A methionine sits at the heart of this site, where loop and strand residues of a 76-residue minibinder gather around its flexible, nonpolar side chain. It belongs to our target, a cyclin-like domain-containing protein from a Nitrosopumilales archaeon.

Here is the target: MTYMSTRQLQQKEHMEKLLLEFATKLDIHDNHVIEKADNIFKQAFTNGLVKGRSVSTMICAAIYAACHLSNIPISLGDVCSACNTKRNDLGRCYRELVVELDLKITQSDSGEYIDKVINSLRSNMTNTKFNLIQQTKTSALVLVNKAKHNNLLDGRDPISSAATALYIACMMSSIDISQAEIARAVGIAPVTIRNHYKVFKQLLKK

And here is the starting binder: DDIDFVPITDEIIRRGIREAARQDPAFRGRWRETFRGKNFVTLRDGDRAIVVIALREGQQVFAARNNELRSSSFTP

Backbone model:
Amino acid sequence: MTYMSTRQLQQKEHMEKLLLEFATKLDIHDNHVIEKADNIFKQAFTNGLVKGRSVSTMICAAIYAACHLSNIPISLGDVCSACNTKRNDLGRCYRELVVELDLKITQSDSGEYIDKVINSLRSNMTNTKFNLIQQTKTSALVLVNKAKHNNLLDGRDPISSAATALYIACMMSSIDISQAEIARAVGIAPVTIRNHYKVFKQLLKK
Amino acid sequence: DDIDFVPITDEIIRRGIREAARQDPAFRGRWRETFRGKNFVTLRDGDRAIVVIALREGQQVFAARNNELRSSSFTP
């Protein structure tokens, strides 16, 4: 049984309120996911991983990790925007959580990430073009899964990988869409797609 | 620096089907074309799929079971 001072209880309550606030900004309402994020953050706090870092950034990394464990597609860009944190800091905190807490982030549903990318494009195109893009999902899915099986996506953001695979699938289908257009729709930099493209080029190299 | 895609053809598709079966006999089947892009085709036999991608210096064949292609969000 753990004894907590009044200050420790107030700090705990503040951090729980902040976590719920960020989850709400990210449109995360599933109590199971929120509890998982809270548990991850508390483990990080107890293990001294928050020292020297922003509490807000570590909370956001915990939410990001919880979404991954729950197969909820979310990008680093979404989290950075909602939480007003730097992408590099968030990525570093996330990797530290995975390693130091031995988080078993072994599978993500690549299909759900591809759907998120496709759906983010809906408002910018005709129903006919949108339906054609949806038909490319199978080839995008195969590319992502094969790249993952070849360990080419380790440490890379799943939404960014899905966006790049979709770009390639659209190119193979003669669907007119640019890297910049997809990047803008999902909230990532176009250079991120360009860098992932090189990874998929390796996969497809003869 | 770009990927060297070429148009998909029936010859490439037939070679892709043979290669998938060569790599894994579990991918022998009666494949039906379900989608054809400029440079690739998707073939299905029940819960299994083959994707053939046509490249200048050969084809790439990807084989998947329905569980890998049909996530909860795969279908409309």

That methionine is Met172. Every target residue we meet is numbered above 100, so lower numbers always mean the binder. Each step mutates the parent, the best design so far. All structures and binding effects are predictions, and experiments might tell another story.

## Step 1: Position 40

We begin with Phe40→Gln, in the binder's second strand, where the ring rests against the target's Ser139, Met172 and Ser173. The calculation strongly favors the variant, and it becomes the parent.

Glutamine keeps the Met172 contact and hydrogen-bonds to both serines. A spot lined with hydroxyl groups probably suits a slimmer side chain better than a bulky ring, and the amide gives those hydroxyls a partner.

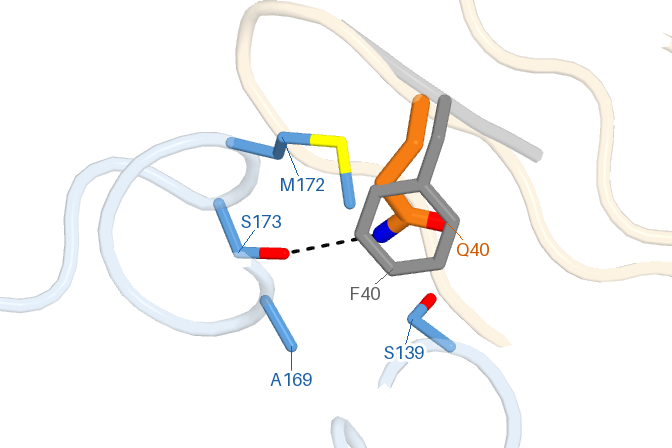
Phe40→Gln, with the old side chain in gray, the new one in orange, and the target's Ser139, Ala169, Met172 and Ser173 in blue. In every panel, a dashed line is a polar contact in that particular model; the discussion ignores those that don't recur across predictions.

## Step 2: Positions 35 and 71

Next comes Phe35→Tyr + Ser71→Glu. Phe35, in the first strand, lies against Gln135, Thr136 and Ser173, while Ser71, in the fifth, grazes Lys146. The pair underperforms in silico, so the parent stays.

Tyrosine gains a hydrogen bond to Ser173 but leaves Thr136, and the glutamate finds no lasting partner, even with a lysine nearby. Either mutation could be responsible.

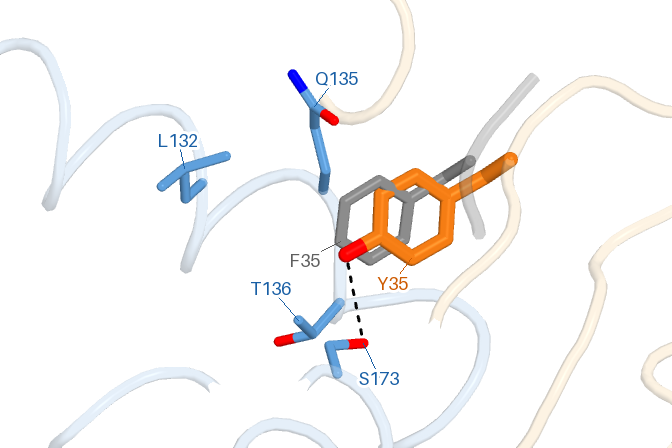
Phe35→Tyr beside the target's Gln135, Thr136 and Ser173.

## Step 3: Position 5

Phe5→Tyr adds a hydroxyl to a ring in the N-terminal loop that touches Met171 and Met172. We set this one aside, because it is expected to be a much weaker binder.

The tyrosine reaches only Met172. Elsewhere, Ile3 leaves Ile168, and Gln60 loses its hydrogen bond to the Leu204 backbone. This greasy patch likely has little room for a polar tip.

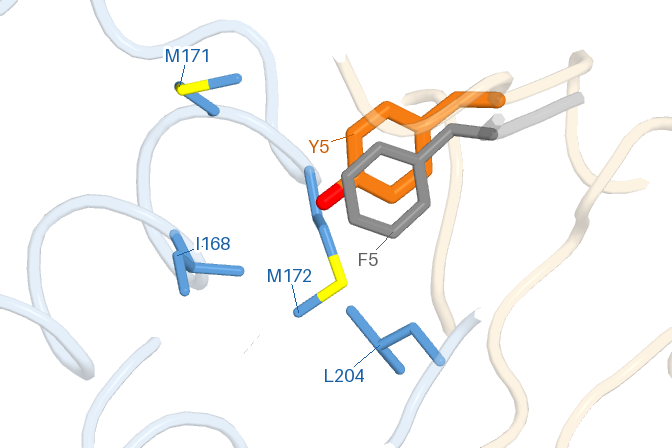
Phe5→Tyr among the target's Ile168, Met171, Met172 and Leu204.

## Step 4: Positions 3 and 67

Consider Ile3→Leu + Asn67→His, both in loops. Ile3 nestles among Ile168, Tyr197, Lys201 and Leu204, and its backbone hydrogen-bonds to Tyr197. Asn67 has no regular contact in this parent. The variant is disfavored by the calculation.

Leucine picks up Lys205 but gives up Ile168 and the hydrogen bond, and Leu55 slips off Leu204. Isoleucine's branching may fit better here, although the histidine, which engages nothing, could share the blame.

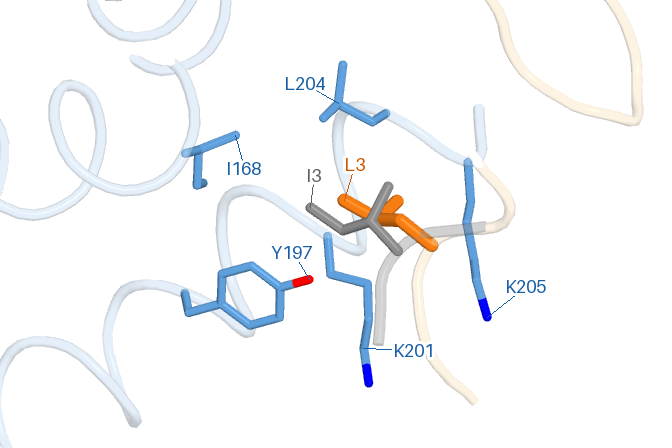
Ile3→Leu with the target's Ile168, Tyr197, Lys201, Leu204 and Lys205.

## Step 5: Position 26

Ala26→Leu enlarges a loop residue that sits clear of the target. The calculation sees essentially no difference, and we keep the parent. Leucine makes no contact either, which probably explains the indifference.

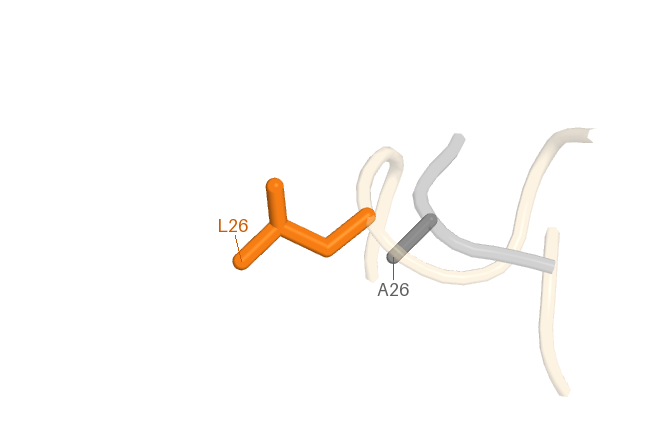
Ala26→Leu, with no target residue close enough to draw.

## Step 6: Positions 51 and 60

Now take Val51→Gly + Gln60→Asp. Val51, in the third strand, meets Thr138, Ser139 and Val142. Gln60, in the fourth, touches Leu204 and hydrogen-bonds to its backbone. In silico, the variant underperforms badly.

Its placement on the target is too uncertain for us to read contacts. Glycine removes a nonpolar side chain and tends to destabilize strands, while aspartate is shorter than glutamine and lacks its hydrogen-bond donor. Either could plausibly do harm.

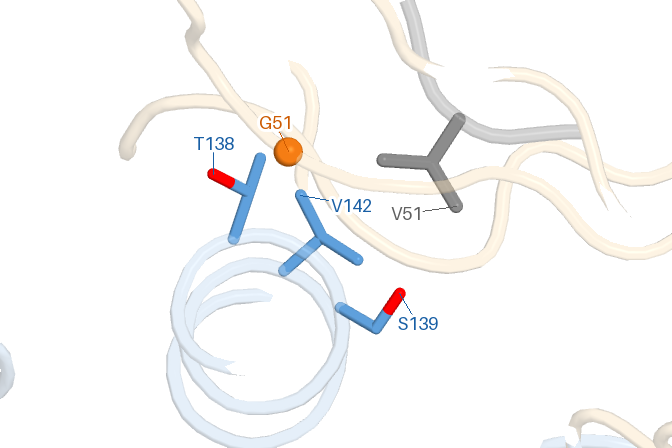
Val51→Gly, overlaid on the parent's pose, near the target's Thr138, Ser139 and Val142.

## Step 7: Positions 26 and 70

In Ala26→Leu + Arg70→Leu, the loop mutation returns with one in the fifth strand. Neither original residue holds on to the target. This design is expected to be a stronger binder, and we carry both mutations forward in the new parent.

Neither leucine engages the target, but Asn67 now touches Gly111 and Leu141 and makes a backbone hydrogen bond to Asn145. Since Ala26→Leu alone was neutral, the evidence points to Arg70→Leu, at least in this pairing. Perhaps it settles the neighboring loop, though the contacts don't show how.

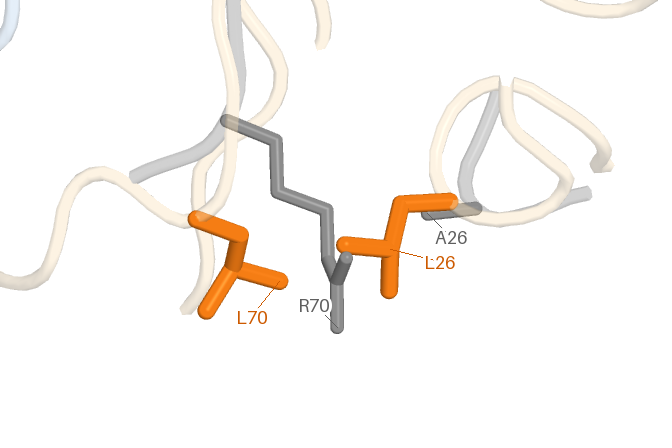
Arg70→Leu and Ala26→Leu, with no target residue within drawing range.

## Step 8: Positions 5 and 40

Phe5→Met + Gln40→Ile replaces the ring against Met171 and Met172 and the amide bonded to Ser139 and Ser173. The calculation rates it about level with the parent, which we retain.

Met5 touches both target methionines, and Ile40 meets Met172 and Ser173 without hydrogen bonds. Ile3 loses Ile168, and Val51 loses Thr138 and Ser139. Unless the mutations offset each other, this suggests that position 5 accepts another nonpolar residue, and that the gain in step 1 owed much to removing the ring.

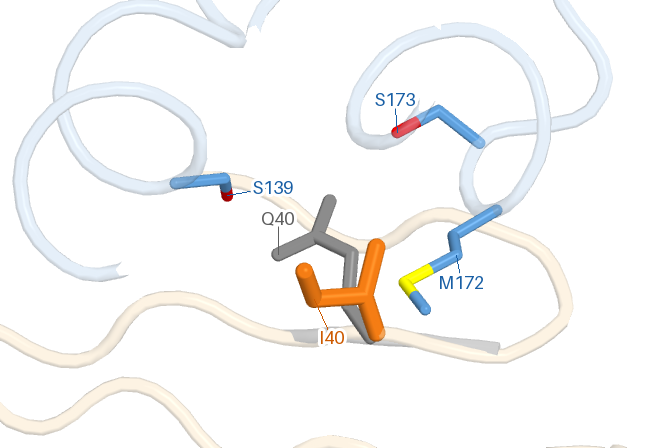
Gln40→Ile beside the target's Ser139, Met172 and Ser173.

## Step 9: Positions 62 and 69

We turn to Phe62→Leu + Leu69→Tyr. Phe62, in the fourth strand, covers Val142 and Lys146. Leu69, in the fifth, touches those residues along with Asn145 and His149. The calculation disfavors the combination.

Leu62 keeps the ring's partners, but Tyr69 misses Val142, and Asn67 leaves Gly111. New contacts elsewhere, including a salt bridge from Glu57 to Lys205, don't compensate. Poorer coverage of Val142 is a possible cause.

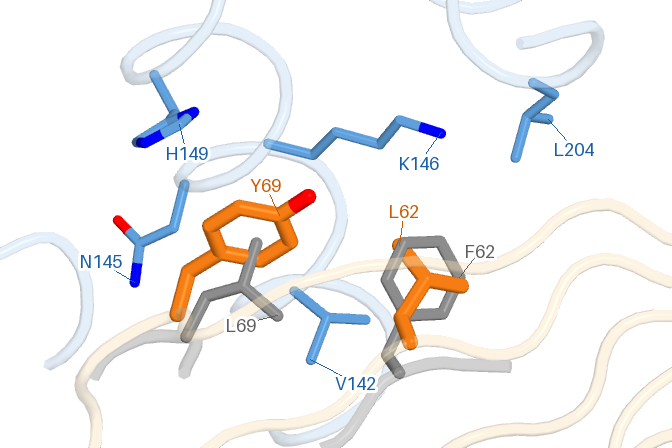
Leu69→Tyr and Phe62→Leu around the target's Val142, Asn145, Lys146 and His149.

## Step 10: Positions 55 and 62

Leu55→Met + Phe62→Asp alters a third-strand contact with Leu204 and the ring over Val142 and Lys146. A far weaker binder is expected.

Met55 still reaches Leu204. Asp62 forms a salt bridge with Lys146 but abandons Val142, while Gln60 loses its bond to Lys146 and Asn67 loses Leu141 and Asn145. An exposed charge pair is probably a poor trade for nonpolar burial, though the methionine may contribute too.

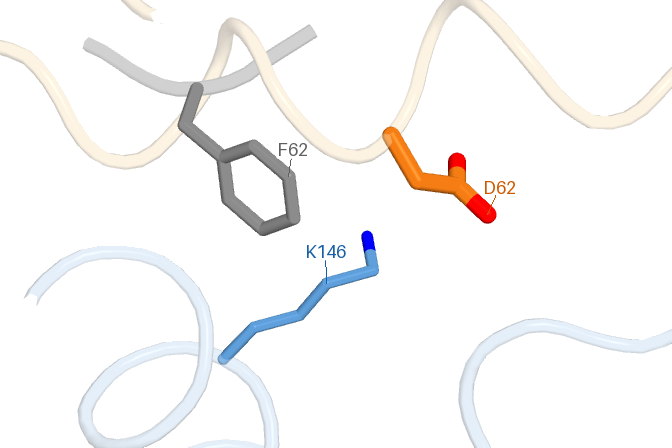
Phe62→Asp by the target's Lys146, with the parent binder overlaid on the new pose.

## Step 11: Position 2

Asp2→Gly removes a loop side chain that only brushes Tyr197 and Lys201. Performance in silico is practically unchanged, and the parent stands. Glycine skims the same residues, so the aspartate seems to add little.

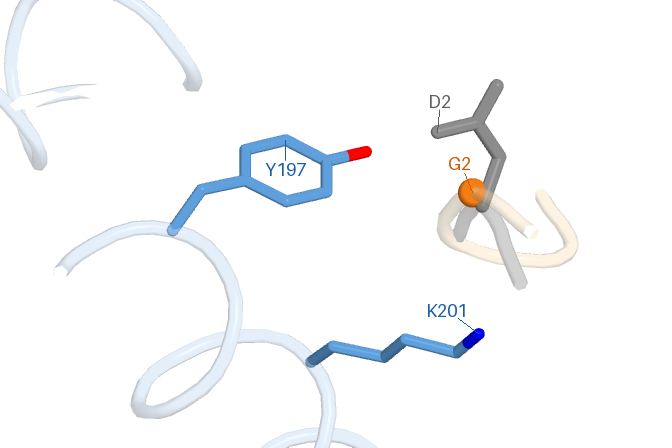
Asp2→Gly near the target's Tyr197 and Lys201.

## Step 12: Position 67

Asn67→Gly tests the loop residue that now touches Gly111 and Leu141 and bonds through its backbone to Asn145. The result is disfavored by the calculation.

The backbone bond survives, but the other contacts go, even as Phe5 gains Leu204. The asparagine side chain apparently helps seat this loop, and glycine may also make it floppier.

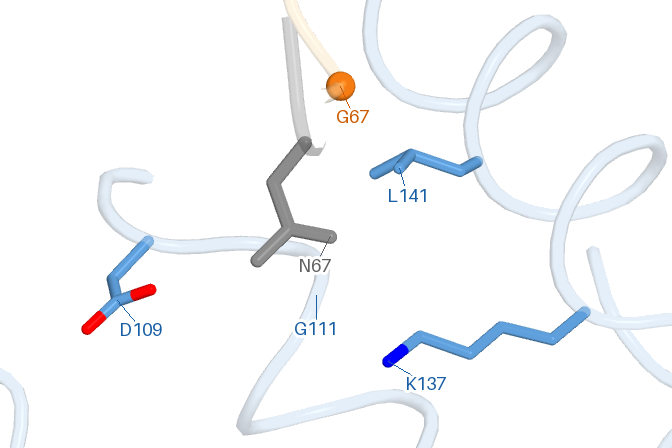
Asn67→Gly with the target's Asp109, Gly111, Lys137 and Leu141.

## Step 13: Positions 2 and 60

With Asp2→Pro + Gln60→Pro, we replace the lightly engaged aspartate and a glutamine that hydrogen-bonds to Lys146 and the backbones of Leu204 and Lys206. The variant underperforms in silico by a wide margin.

The binder shifts, and neither proline holds a contact. Asp1 loses its backbone bond to Lys201, and Asn67 leaves Gly111 and Leu141. Proline cannot replace glutamine's bonds and disrupts strands, making position 60 the likelier culprit, but we haven't isolated it.

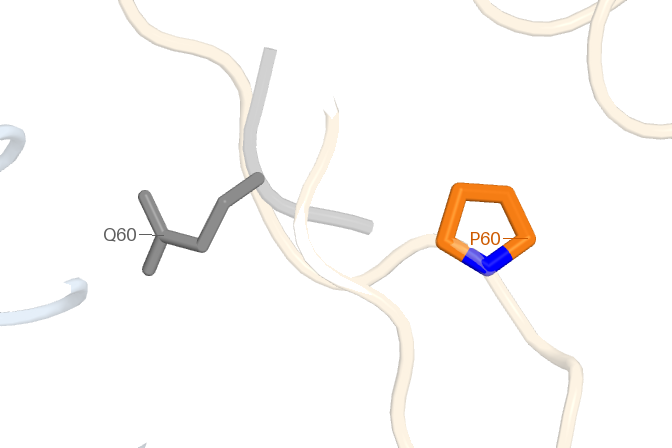
Gln60→Pro, with the parent binder overlaid on the new pose and no target residue near enough to show.

## Step 14: Position 62

Phe62→Val shrinks the side chain spanning Val142 and Lys146, with no accompanying mutation. We get what is expected to be a weaker binder.

Valine reaches only Val142. Ser72 gains a hydrogen bond to Lys146, but Val51 loses Ser139, Asn67 loses Gly111 and Leu69 loses Val142. The broad ring likely supports its neighbors as well as covering the target, which fits the leucine and aspartate results.

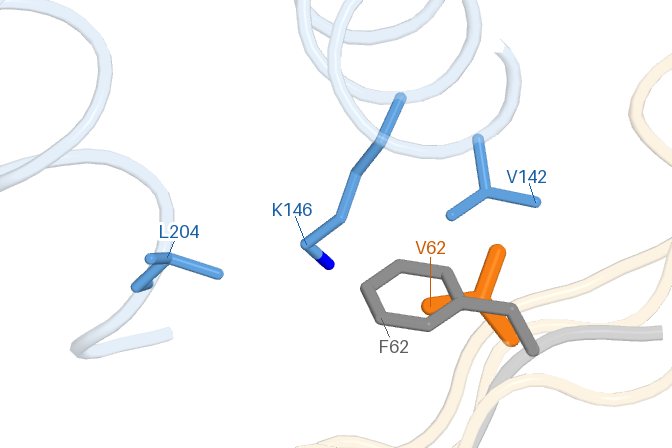
Phe62→Val facing the target's Val142, Lys146 and Leu204.

## Step 15: Positions 35 and 53

Phe35→Tyr + Ile53→Val revisits the ring against Gln135, Thr136 and Ser173, and trims a third-strand residue touching Met172. The calculation prefers the parent.

Tyr35 keeps those partners and hydrogen-bonds to Ser173, and Val53 still meets Met172. Despite some gains elsewhere, Ile3 comes away from Ile168 and Tyr197. Tyr35 has now appeared in two disfavored pairs, which raises suspicion without settling the matter.

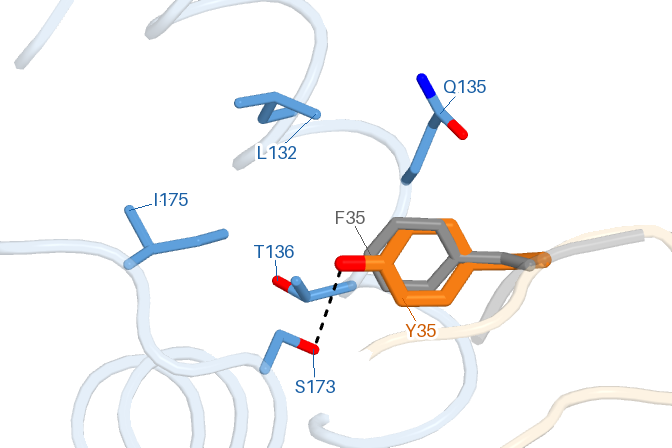
Phe35→Tyr among the target's Leu132, Gln135, Thr136, Ser173 and Ile175.

## Step 16: Positions 53 and 66

Ile53→Met + Asn66→Met changes that same Met172 contact and a loop residue at the fringe of Leu141. This pair is heavily disfavored by the calculation.

Met53 extends to Leu143 while keeping Met172, and Met66 just skirts Thr138 and Leu141. Leu69 gains Leu141, but Gln60 loses Lys146, and Asn67 loses Gly111 and Leu141. Either methionine may be nudging its neighbors out of place.

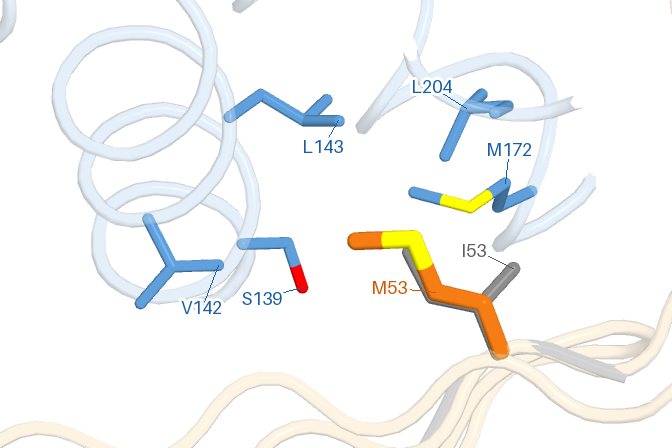
Ile53→Met among the target's Ser139, Val142, Leu143, Met172 and Leu204.

## Step 17: Positions 55 and 72

In Leu55→Tyr + Ser72→Ile, the leucine starts against Leu204 and the fifth-strand serine against Lys146. The expectation is a much weaker binder.

Tyr55 stays on Leu204, while Ile72 has no stable contact. Ser71 takes up Lys146, but Gln60 lets go of it, and Asn67 again leaves Gly111 and Leu141. Extra bulk at either position may disturb the fit.

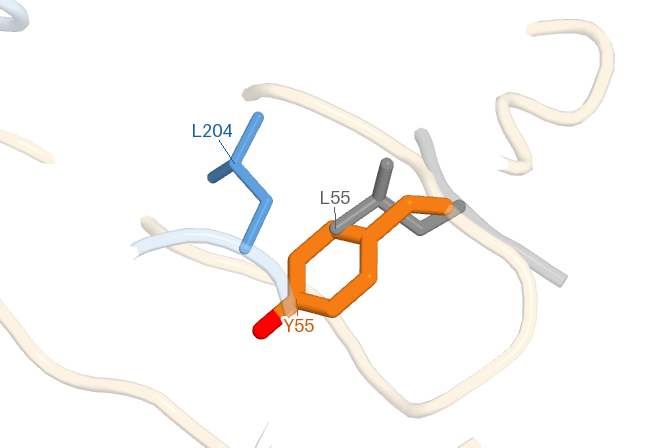
Leu55→Tyr against the target's Leu204.

## Step 18: Position 72

Ser72→Arg puts a long, positive side chain where serine touches Lys146. It underperforms the parent in silico.

Arginine finds no steady partner, and Asn67 loses Gly111, Leu141 and Asn145. Charge repulsion is plausible, but isoleucine also lost the lysine, so size may matter as well.

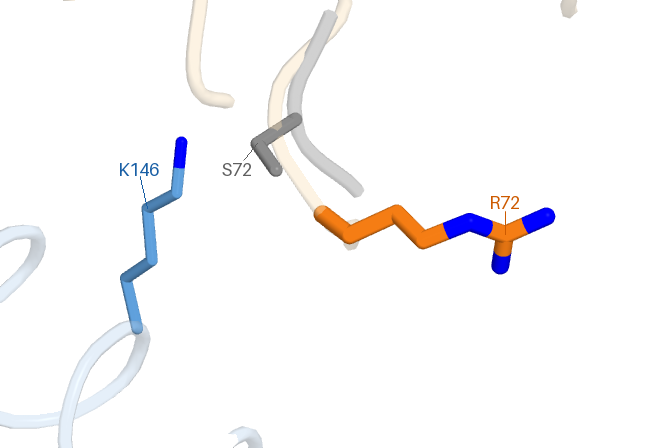
Ser72→Arg near the target's Lys146.

## What this target wants

The overall best design comes from step 7 and carries Ala26→Leu + Phe40→Gln + Arg70→Leu. The calculation strongly favors it over the start and is confident in its interface.

Its sequence is: DDIDFVPITDEIIRRGIREAARQDPLFRGRWRETFRGKNQVTLRDGDRAIVVIALREGQQVFAARNNELLSSSFTP

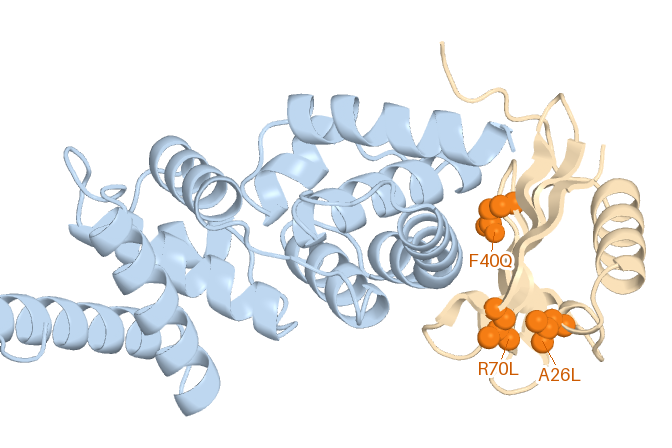
The whole final complex, with the target in pale blue, the binder in pale orange and the mutated side chains as orange spheres.

The predictions favor nonpolar coverage of the target's Met171, Met172 and Leu204 by the binder's Ile3, Phe5, Ile53 and Leu55, with backbone hydrogen bonds from Lys38 and Asn39 to Met172. At position 5, methionine appears tolerable, but tyrosine is strongly disfavored. Between Ser139 and Ser173, position 40 does better with glutamine than phenylalanine, and isoleucine may also serve.

Around Val142 and Lys146, the predictions favor a broad ring at 62 and a small serine at 72, with Asn67 against Gly111 and Leu141. Phe35, Val51, the hydrogen-bonding Gln60 and Leu69 are also worth keeping, though they were changed only in pairs. Leu70 appears to help indirectly, while positions 2 and 26 show some freedom.

The calculations caution against glycine or proline in the contacting strands, shrinking positions 62 or 67, and placing a large positive residue beside Lys146. On this target, a new hydrogen bond or salt bridge does not rescue a design's predicted binding when existing packing is lost.